Side-chain recognition between a minibinder and a NifU-like protein

The target was a NifU-like protein from Alphaproteobacteria, or possibly one domain of it, involved in Fe-S cluster formation. Its site combined helices, strands and loops, with basic residues around nonpolar patches.

Target sequence: MNAPLYNKEILRLAASIPFQERLDSPMASVEKRSPICGSRVTVDVNIDAEGRVSELGMLVRACALGQASASLLAANIIGKTPEELAAARDSLTDWLAGGEGPPDWPGIDIFTPALPHSARHASIRLAFEAAAQAAAEARG

Starting 66-residue minibinder: QDEDEEKAEAAKAELLELMLDYADETDDDEVIELIVEFFDLASANADTPDDYERIEKRFERAIKNQ

Predicted starting complex, target first:
Amino acid sequence: MNAPLYNKEILRLAASIPFQERLDSPMASVEKRSPICGSRVTVDVNIDAEGRVSELGMLVRACALGQASASLLAANIIGKTPEELAAARDSLTDWLAGGEGPPDWPGIDIFTPALPHSARHASIRLAFEAAAQAAAEARG
Amino acid sequence: QDEDEEKAEAAKAELLELMLDYADETDDDEVIELIVEFFDLASANADTPDDYERIEKRFERAIKNQ
């Protein structure tokens, strides 16, 4: 029995993305775009003295799956290091490509029905890709 | 100019909440997929209060034909 690609929880996550305001003068800001579907995500990051994300700003223009992914990122990013974000990005990428998973990120298993829908994978990755790059740039 | 952006953000939020209300009232997967189509349109391809108003009218017509 297949779980549907979309469900009410995907829509709830997509409609309630935290931190959807840009930061004033962030330490780093990264925009990622999908050339195929036109999705784009901007992530602003500040890193504290201990090398952990202290503030997040975002602007998200993506399909419901990409918005739900950004929501899960935003809900769990505060306190993460750039290395933890890079690991989450890589684990998500590997899982979507057919590898072991899901990633150790709260709630991410909601995307299990999307595994056979390879056209959707780029949108699911965008927020994690932007956040990992922004955190690495902010740390220097 | 900043006021227009605030109006657009409010209109978007109201439209997405309307779509969630319809999704909560159905268990029909085909209806949910229709709602997602309009959700994607509002989230990725709209910028102005007028855009959201047009999407809302199209959405309500489409959902009533279900």
């Amino acid at each position: 029995m297949n779980a549907p690609l979309y469900n009410k929880e995907i829509l709830r996550l997509a409609a309630s993305i935290p931190f959807q305001e840009r930061l004033d003068s962030p330490m780093a800001s990264v925009e990622k775009r999908s050339p195929i579907c036109g999705s784009r995500v901007t992530v602003d990051v500040n890193i504290d003295a201990e090398g952990r994300v202290s503030e997040l700003g975002m602007l998200v223009r993506a399909c419901a799956l990409g918005q739900a992914s950004a929501s899960l990122l935003a809900a769990n990013i505060i306190g993460k290091t750039p290395e933890e974000l890079a690991a989450a990005r890589d684990s998500l990428t590997d899982w979507l490509a057919g590898g072991e998973g899901p990633p150790d990120w709260p709630g991410i298993d909601i995307f299990t029905p999307a595994l056979p829908h390879s056209a959707r994978h780029a949108s699911i990755r965008l927020a994690f890709e932007a956040a990992a790059q922004a955190a690495a740039e902010a740390r220097g | 100019q900043d006021e227009d952006e605030e109006k657009a953000e409010a209109a978007k939020a109201e439209l997405l909440e309307l779509m969630l209300d319809y999704a909560d009232e159905t268990d029909d997967d085909e209806v949910i997929e229709l709602i997602v189509e309009f959700f994607d349109l509002a989230s990725a391809n709209a910028d102005t209060p007028d855009d959201y108003e047009r999407i809302e009218k199209r959405f309500e017509r489409a959902i009533k034909n279900q």

Initially, the binder's first helix and the following loop met target K8, L11, R12 and A15. Its second helix and the next loop reached from target Y6 and L11 to R61, C63, A64 and Q67. All structures were computed, so every binding effect is a prediction, not a measurement. Each round modified the running best, beginning with this design.

1. D27S, D40Q, N45L and D47Y together ranked lower than the start. Binder D27 and D47 had formed salt bridges with target K8 and R61, while D40 had hydrogen-bonded to the target's A64 backbone. Removing acids from a basic site plausibly hurt, but the variant could not be placed reliably.

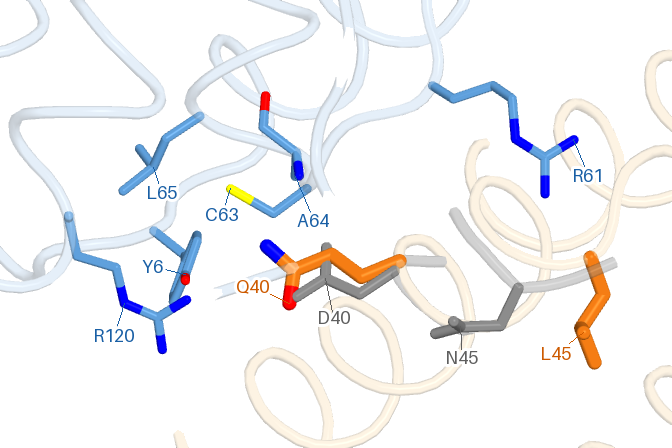
D40Q and N45L overlaid on the earlier pose near target R61, C63 and A64, with old side chains gray, new ones orange and target residues blue. Throughout, dashed lines are the polar contacts of just the one model drawn; only those that persist from model to model count as bonds in the text.

2. D24W with S43N scored level with the start and was not kept. The tryptophan lay against target R12 in place of a salt bridge, and the asparagine retained a hydrogen bond to target Q67 while adding packing. These contacts may have offset the lost bridge and lost backbone bonds to target K8.

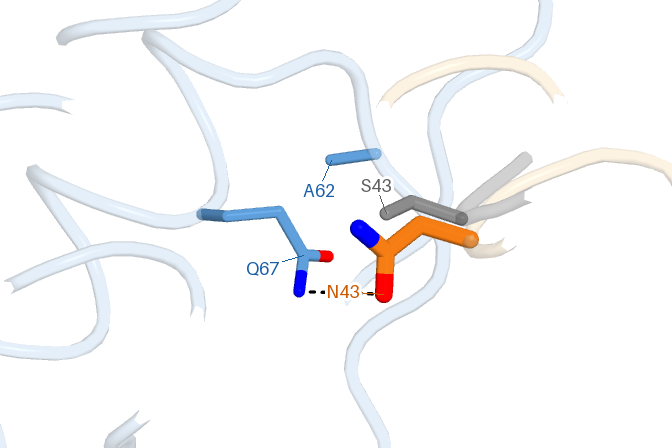
S43N beside target A62 and Q67.

3. A23E alone scored below the start. The alanine's backbone had hydrogen-bonded to target K8. The new geometry was uncertain, but a carboxylate may have been poorly suited to the nonpolar surface around target L11.

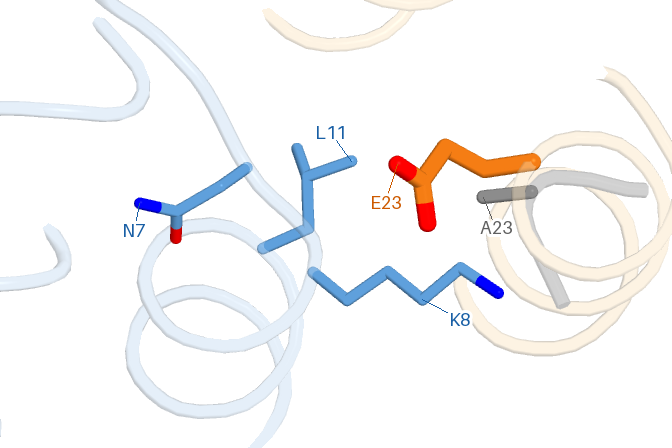
A23E with target N7, K8 and L11.

4. The pair A23Q and D24Q ranked lower, with no dependable model of the complex. It removed the charge that had paired with target R12 and put another polar side chain at binder position 23. Either could have been responsible.

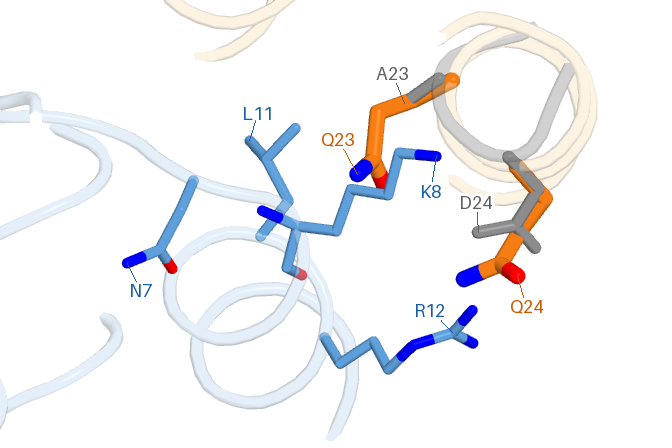
A23Q and D24Q superimposed on the earlier pose near target K8, L11 and R12.

5. Combining A23E with A44W scored below the start. The alanines had made backbone hydrogen bonds to target K8 and R61, respectively, and their replacements' contacts were unresolved. Since A23E had ranked lower alone, the tryptophan could not be blamed separately.

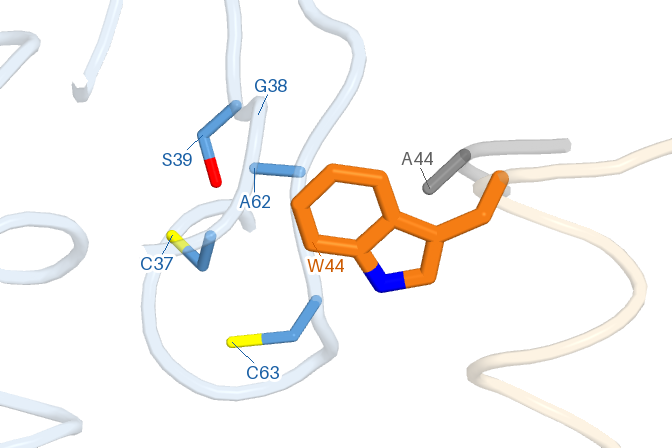
A44W near target C37, S39, A62 and C63.

6. A variant carrying D27W, V36I, A44Q and A46Q ranked lower. It gave up the acid facing target K8 and enlarged the valine resting against target Y6 and L11. Lost attraction or crowding could have contributed, although no trustworthy pose distinguished them.

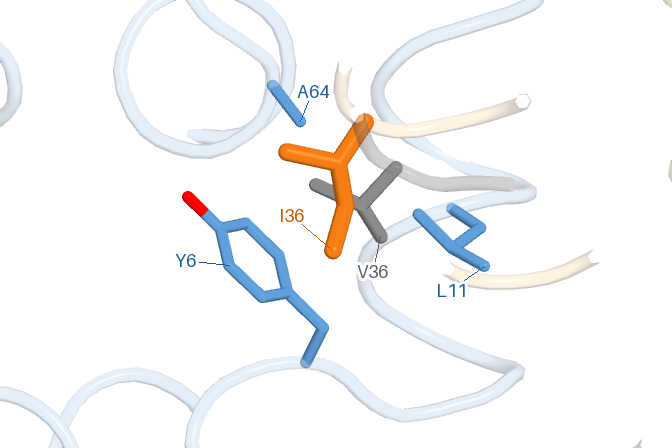
V36I with target Y6, L11 and A64.

7. E37R and F39Q scored above the start and became the running best. Binder position 37 made no consistent contact in either form. The glutamine kept the phenylalanine's contact with target L11 but not with A14 or A15. Binder I32 and I35 now reached L11, S43 moved its hydrogen bond from target Q67 to the V60 backbone, and binder A44 lost its bond to target R61. Removing the ring may have let the helix settle differently, but neither substitution was isolated.

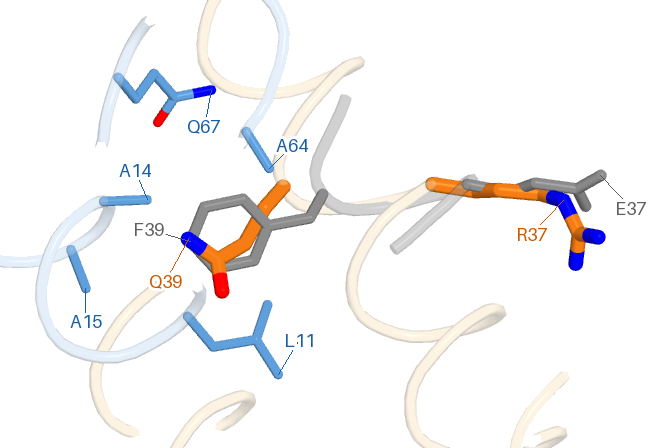
F39Q and E37R with target L11, A14, A15 and Q67.

8. D40L with A46K ranked far lower than the running best. The aspartate had touched target C63 and accepted a hydrogen bond from the A64 backbone, which a leucine side chain cannot do. The lysine might also have repelled target R61. Without a reliable pose, both explanations remained inferences.

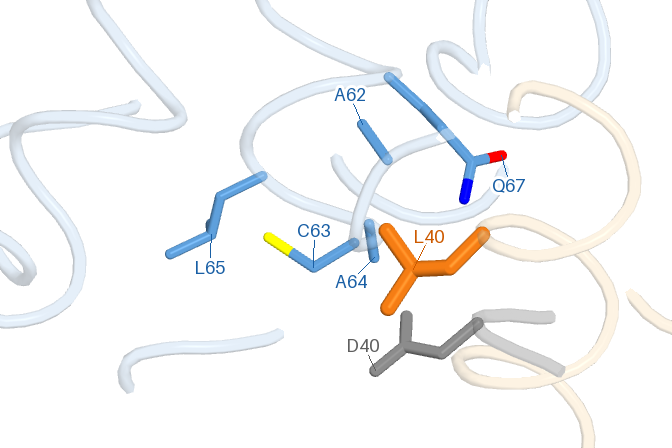
D40L overlaid on the earlier pose beside target C63, A64 and Q67.

9. A44L alone scored far above the running best and was carried forward. The alanine had only grazed target R61, whereas the leucine nestled against target A62. Binder Q39 lost its packing against target L11, so the large gain probably reflected better burial of nonpolar surface around A62.

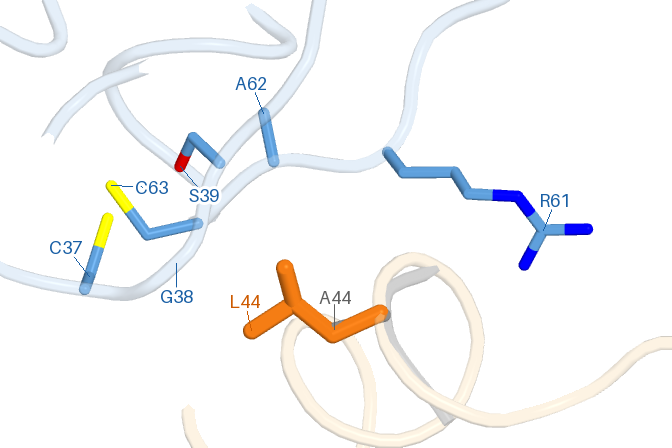
A44L among target C37, R61, A62 and C63.

10. With M19F and Q39M, the design ranked higher, and both were retained. The glutamine had hydrogen-bonded to the target's L11 backbone. The methionine covered target L11, A14 and A15 and made a backbone hydrogen bond to Q67. A flexible nonpolar chain seemed to suit this patch, though M19F, without any persistent target contact, could have helped indirectly.

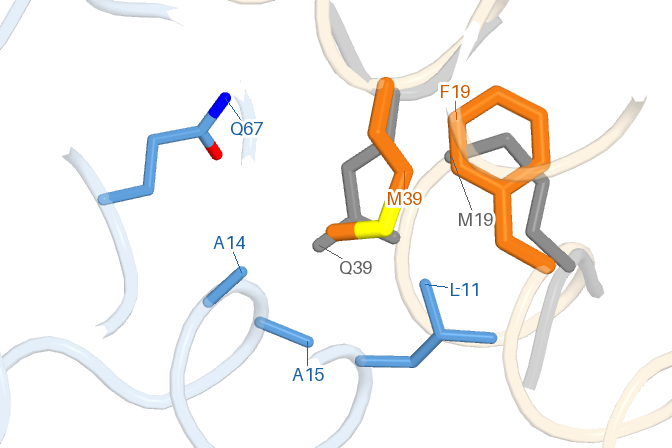
Q39M and M19F with target L11, A14, A15 and Q67.

11. K12R, A23G, S43T and D47T together scored below the running best. Binder G23 lost the bond to target K8, T43 exchanged hydrogen bonds to the target's V60 and A62 backbone for packing, and T47 lost the salt bridge to target R61. The binder's new R12 also brought like charge close to R61. A new bridge from binder E9 to R61 apparently did not compensate.

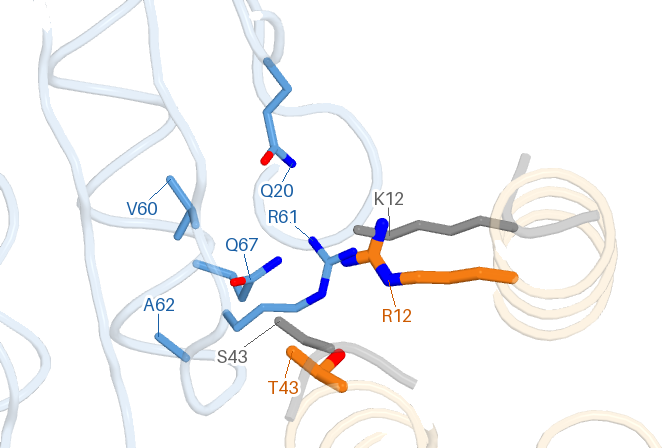
Binder S43T and K12R near target Q20, V60, R61 and A62.

12. The set K7E, A23L, E33Q and V36G ranked higher and became the running best. Binder L23 kept the backbone bond to target K8 and added packing against K8 and L11, suggesting that the position accepted nonpolar bulk. Binder Q33 lay against target Y6 and hydrogen-bonded to its backbone. Binder G36 largely withdrew from Y6, perhaps making room for D40, which gained a hydrogen bond to it. Binder L20 and I32 lost contact with target L11, and E7 stayed outside the interface. No single substitution could be credited.

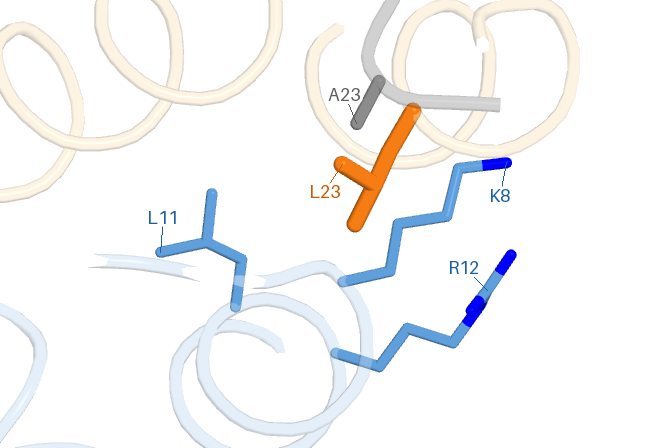
A23L beside target K8, L11 and R12.

13. D47N ranked about even with the running best and was not adopted. A hydrogen bond to target R61 replaced the salt bridge, and binder S43 gained a backbone bond to that arginine. A neutral polar partner therefore appeared sufficient here.

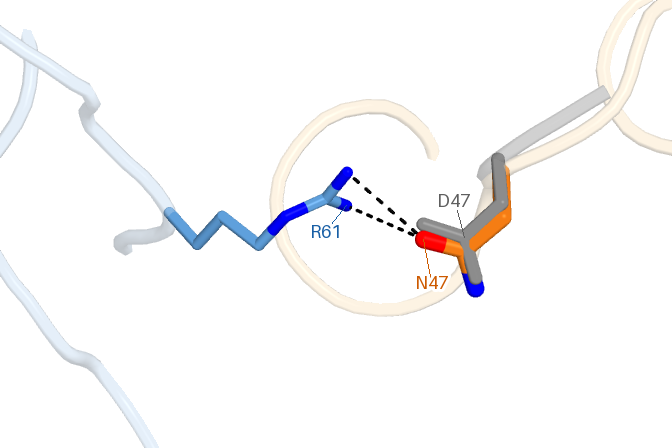
D47N with target R61.

14. E30A and F38T left the ranking essentially unchanged and were set aside. Neither position engaged the target consistently before or after, which probably explained the tolerance. Binder S43 again gained a backbone bond to target R61, without evident benefit.

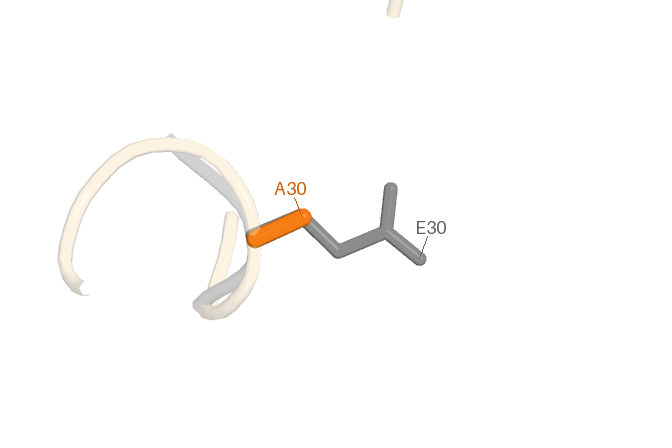
E30A, with no target residue near enough to draw.

15. L16I, D29P, D40S and L41E scored on a par with the running best, which stood. Binder I16 gained contact with target A15, P29 lost contact with target P4, and position 41 remained unengaged. The serine preserved the aspartate's hydrogen bonds to target Y6 and the A64 backbone.

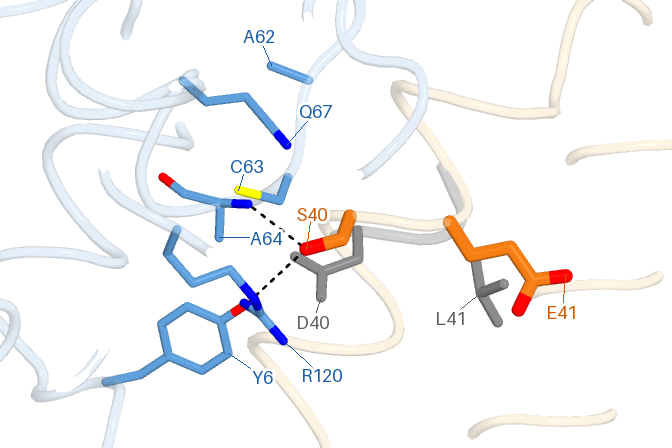
D40S and L41E with target Y6, C63 and A64.

16. Q1P with D40S also ranked about the same and was not kept. The binder's first residue made no lasting target contact. The serine again lost packing against target Y6 but kept the hydrogen bonds and the contact with target C63, suggesting that hydrogen bonding mattered more than charge at position 40.

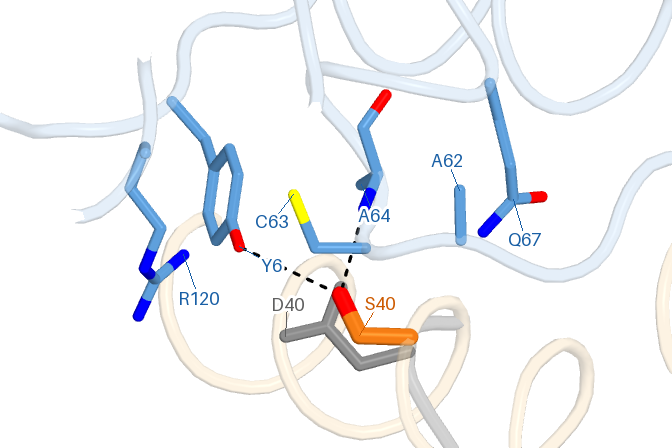
D40S near target Y6, C63, A64 and R120.

17. Together, D24E, I32M, R37Y and A46P scored below the running best. All four positions kept their contacts, including the salt bridge to target R12, so these did not explain the decline. Elsewhere, binder Q33 reached target P4, while binder M39 lost target A14 and A15, a possible cause.

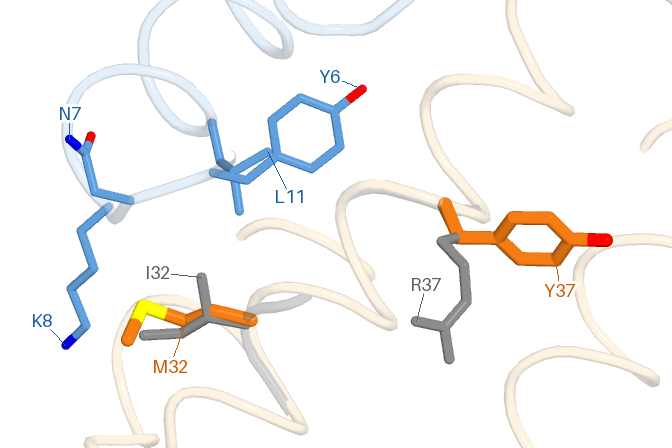
I32M and R37Y with target Y6, N7, K8 and L11.

The best design overall came from round 12. It carried K7E, M19F, A23L, E33Q, V36G, E37R, F39M and A44L, ranked far higher than the start, and had a confidently predicted interface.

Final sequence: QDEDEEEAEAAKAELLELFLDYLDETDDDEVIQLIGRFMDLASLNADTPDDYERIEKRFERAIKNQ

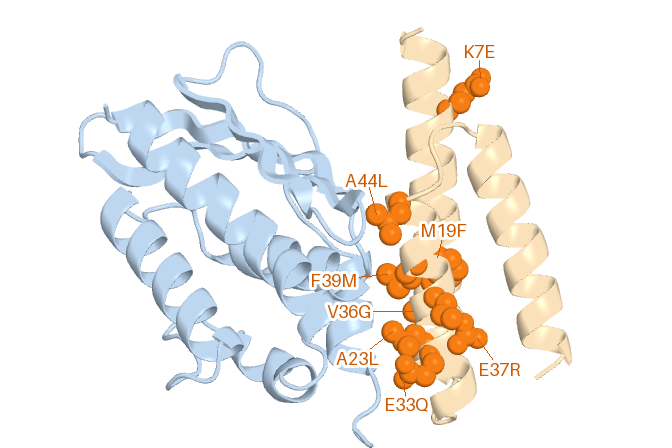
The final complex, with the target pale blue, the binder pale orange and side chains differing from the start as orange spheres.

For this target, the predictions favored nonpolar side chains at three binder positions: leucine at 44 against target A62, methionine at 39 across target L11, A14 and A15, and leucine at 23 against target K8 and L11. Only the first was shown to help in isolation. Binder L20, I32 and I35 extended this surface, and Q33 engaged target Y6.

Around it, the predictions favored short hydrogen-bonding side chains: aspartate or serine at binder position 40, serine at 43, and aspartate or asparagine at 47, facing target R61. Acids at binder positions 24 and 27 complemented target R12 and K8. The clearest choice to avoid was glutamate at 23. More tentatively, because they appeared only in combinations, the predictions disfavored glutamine or glycine at 23, leucine or glutamine at 40, loss of the acid at 27, and added positive charge near target R61.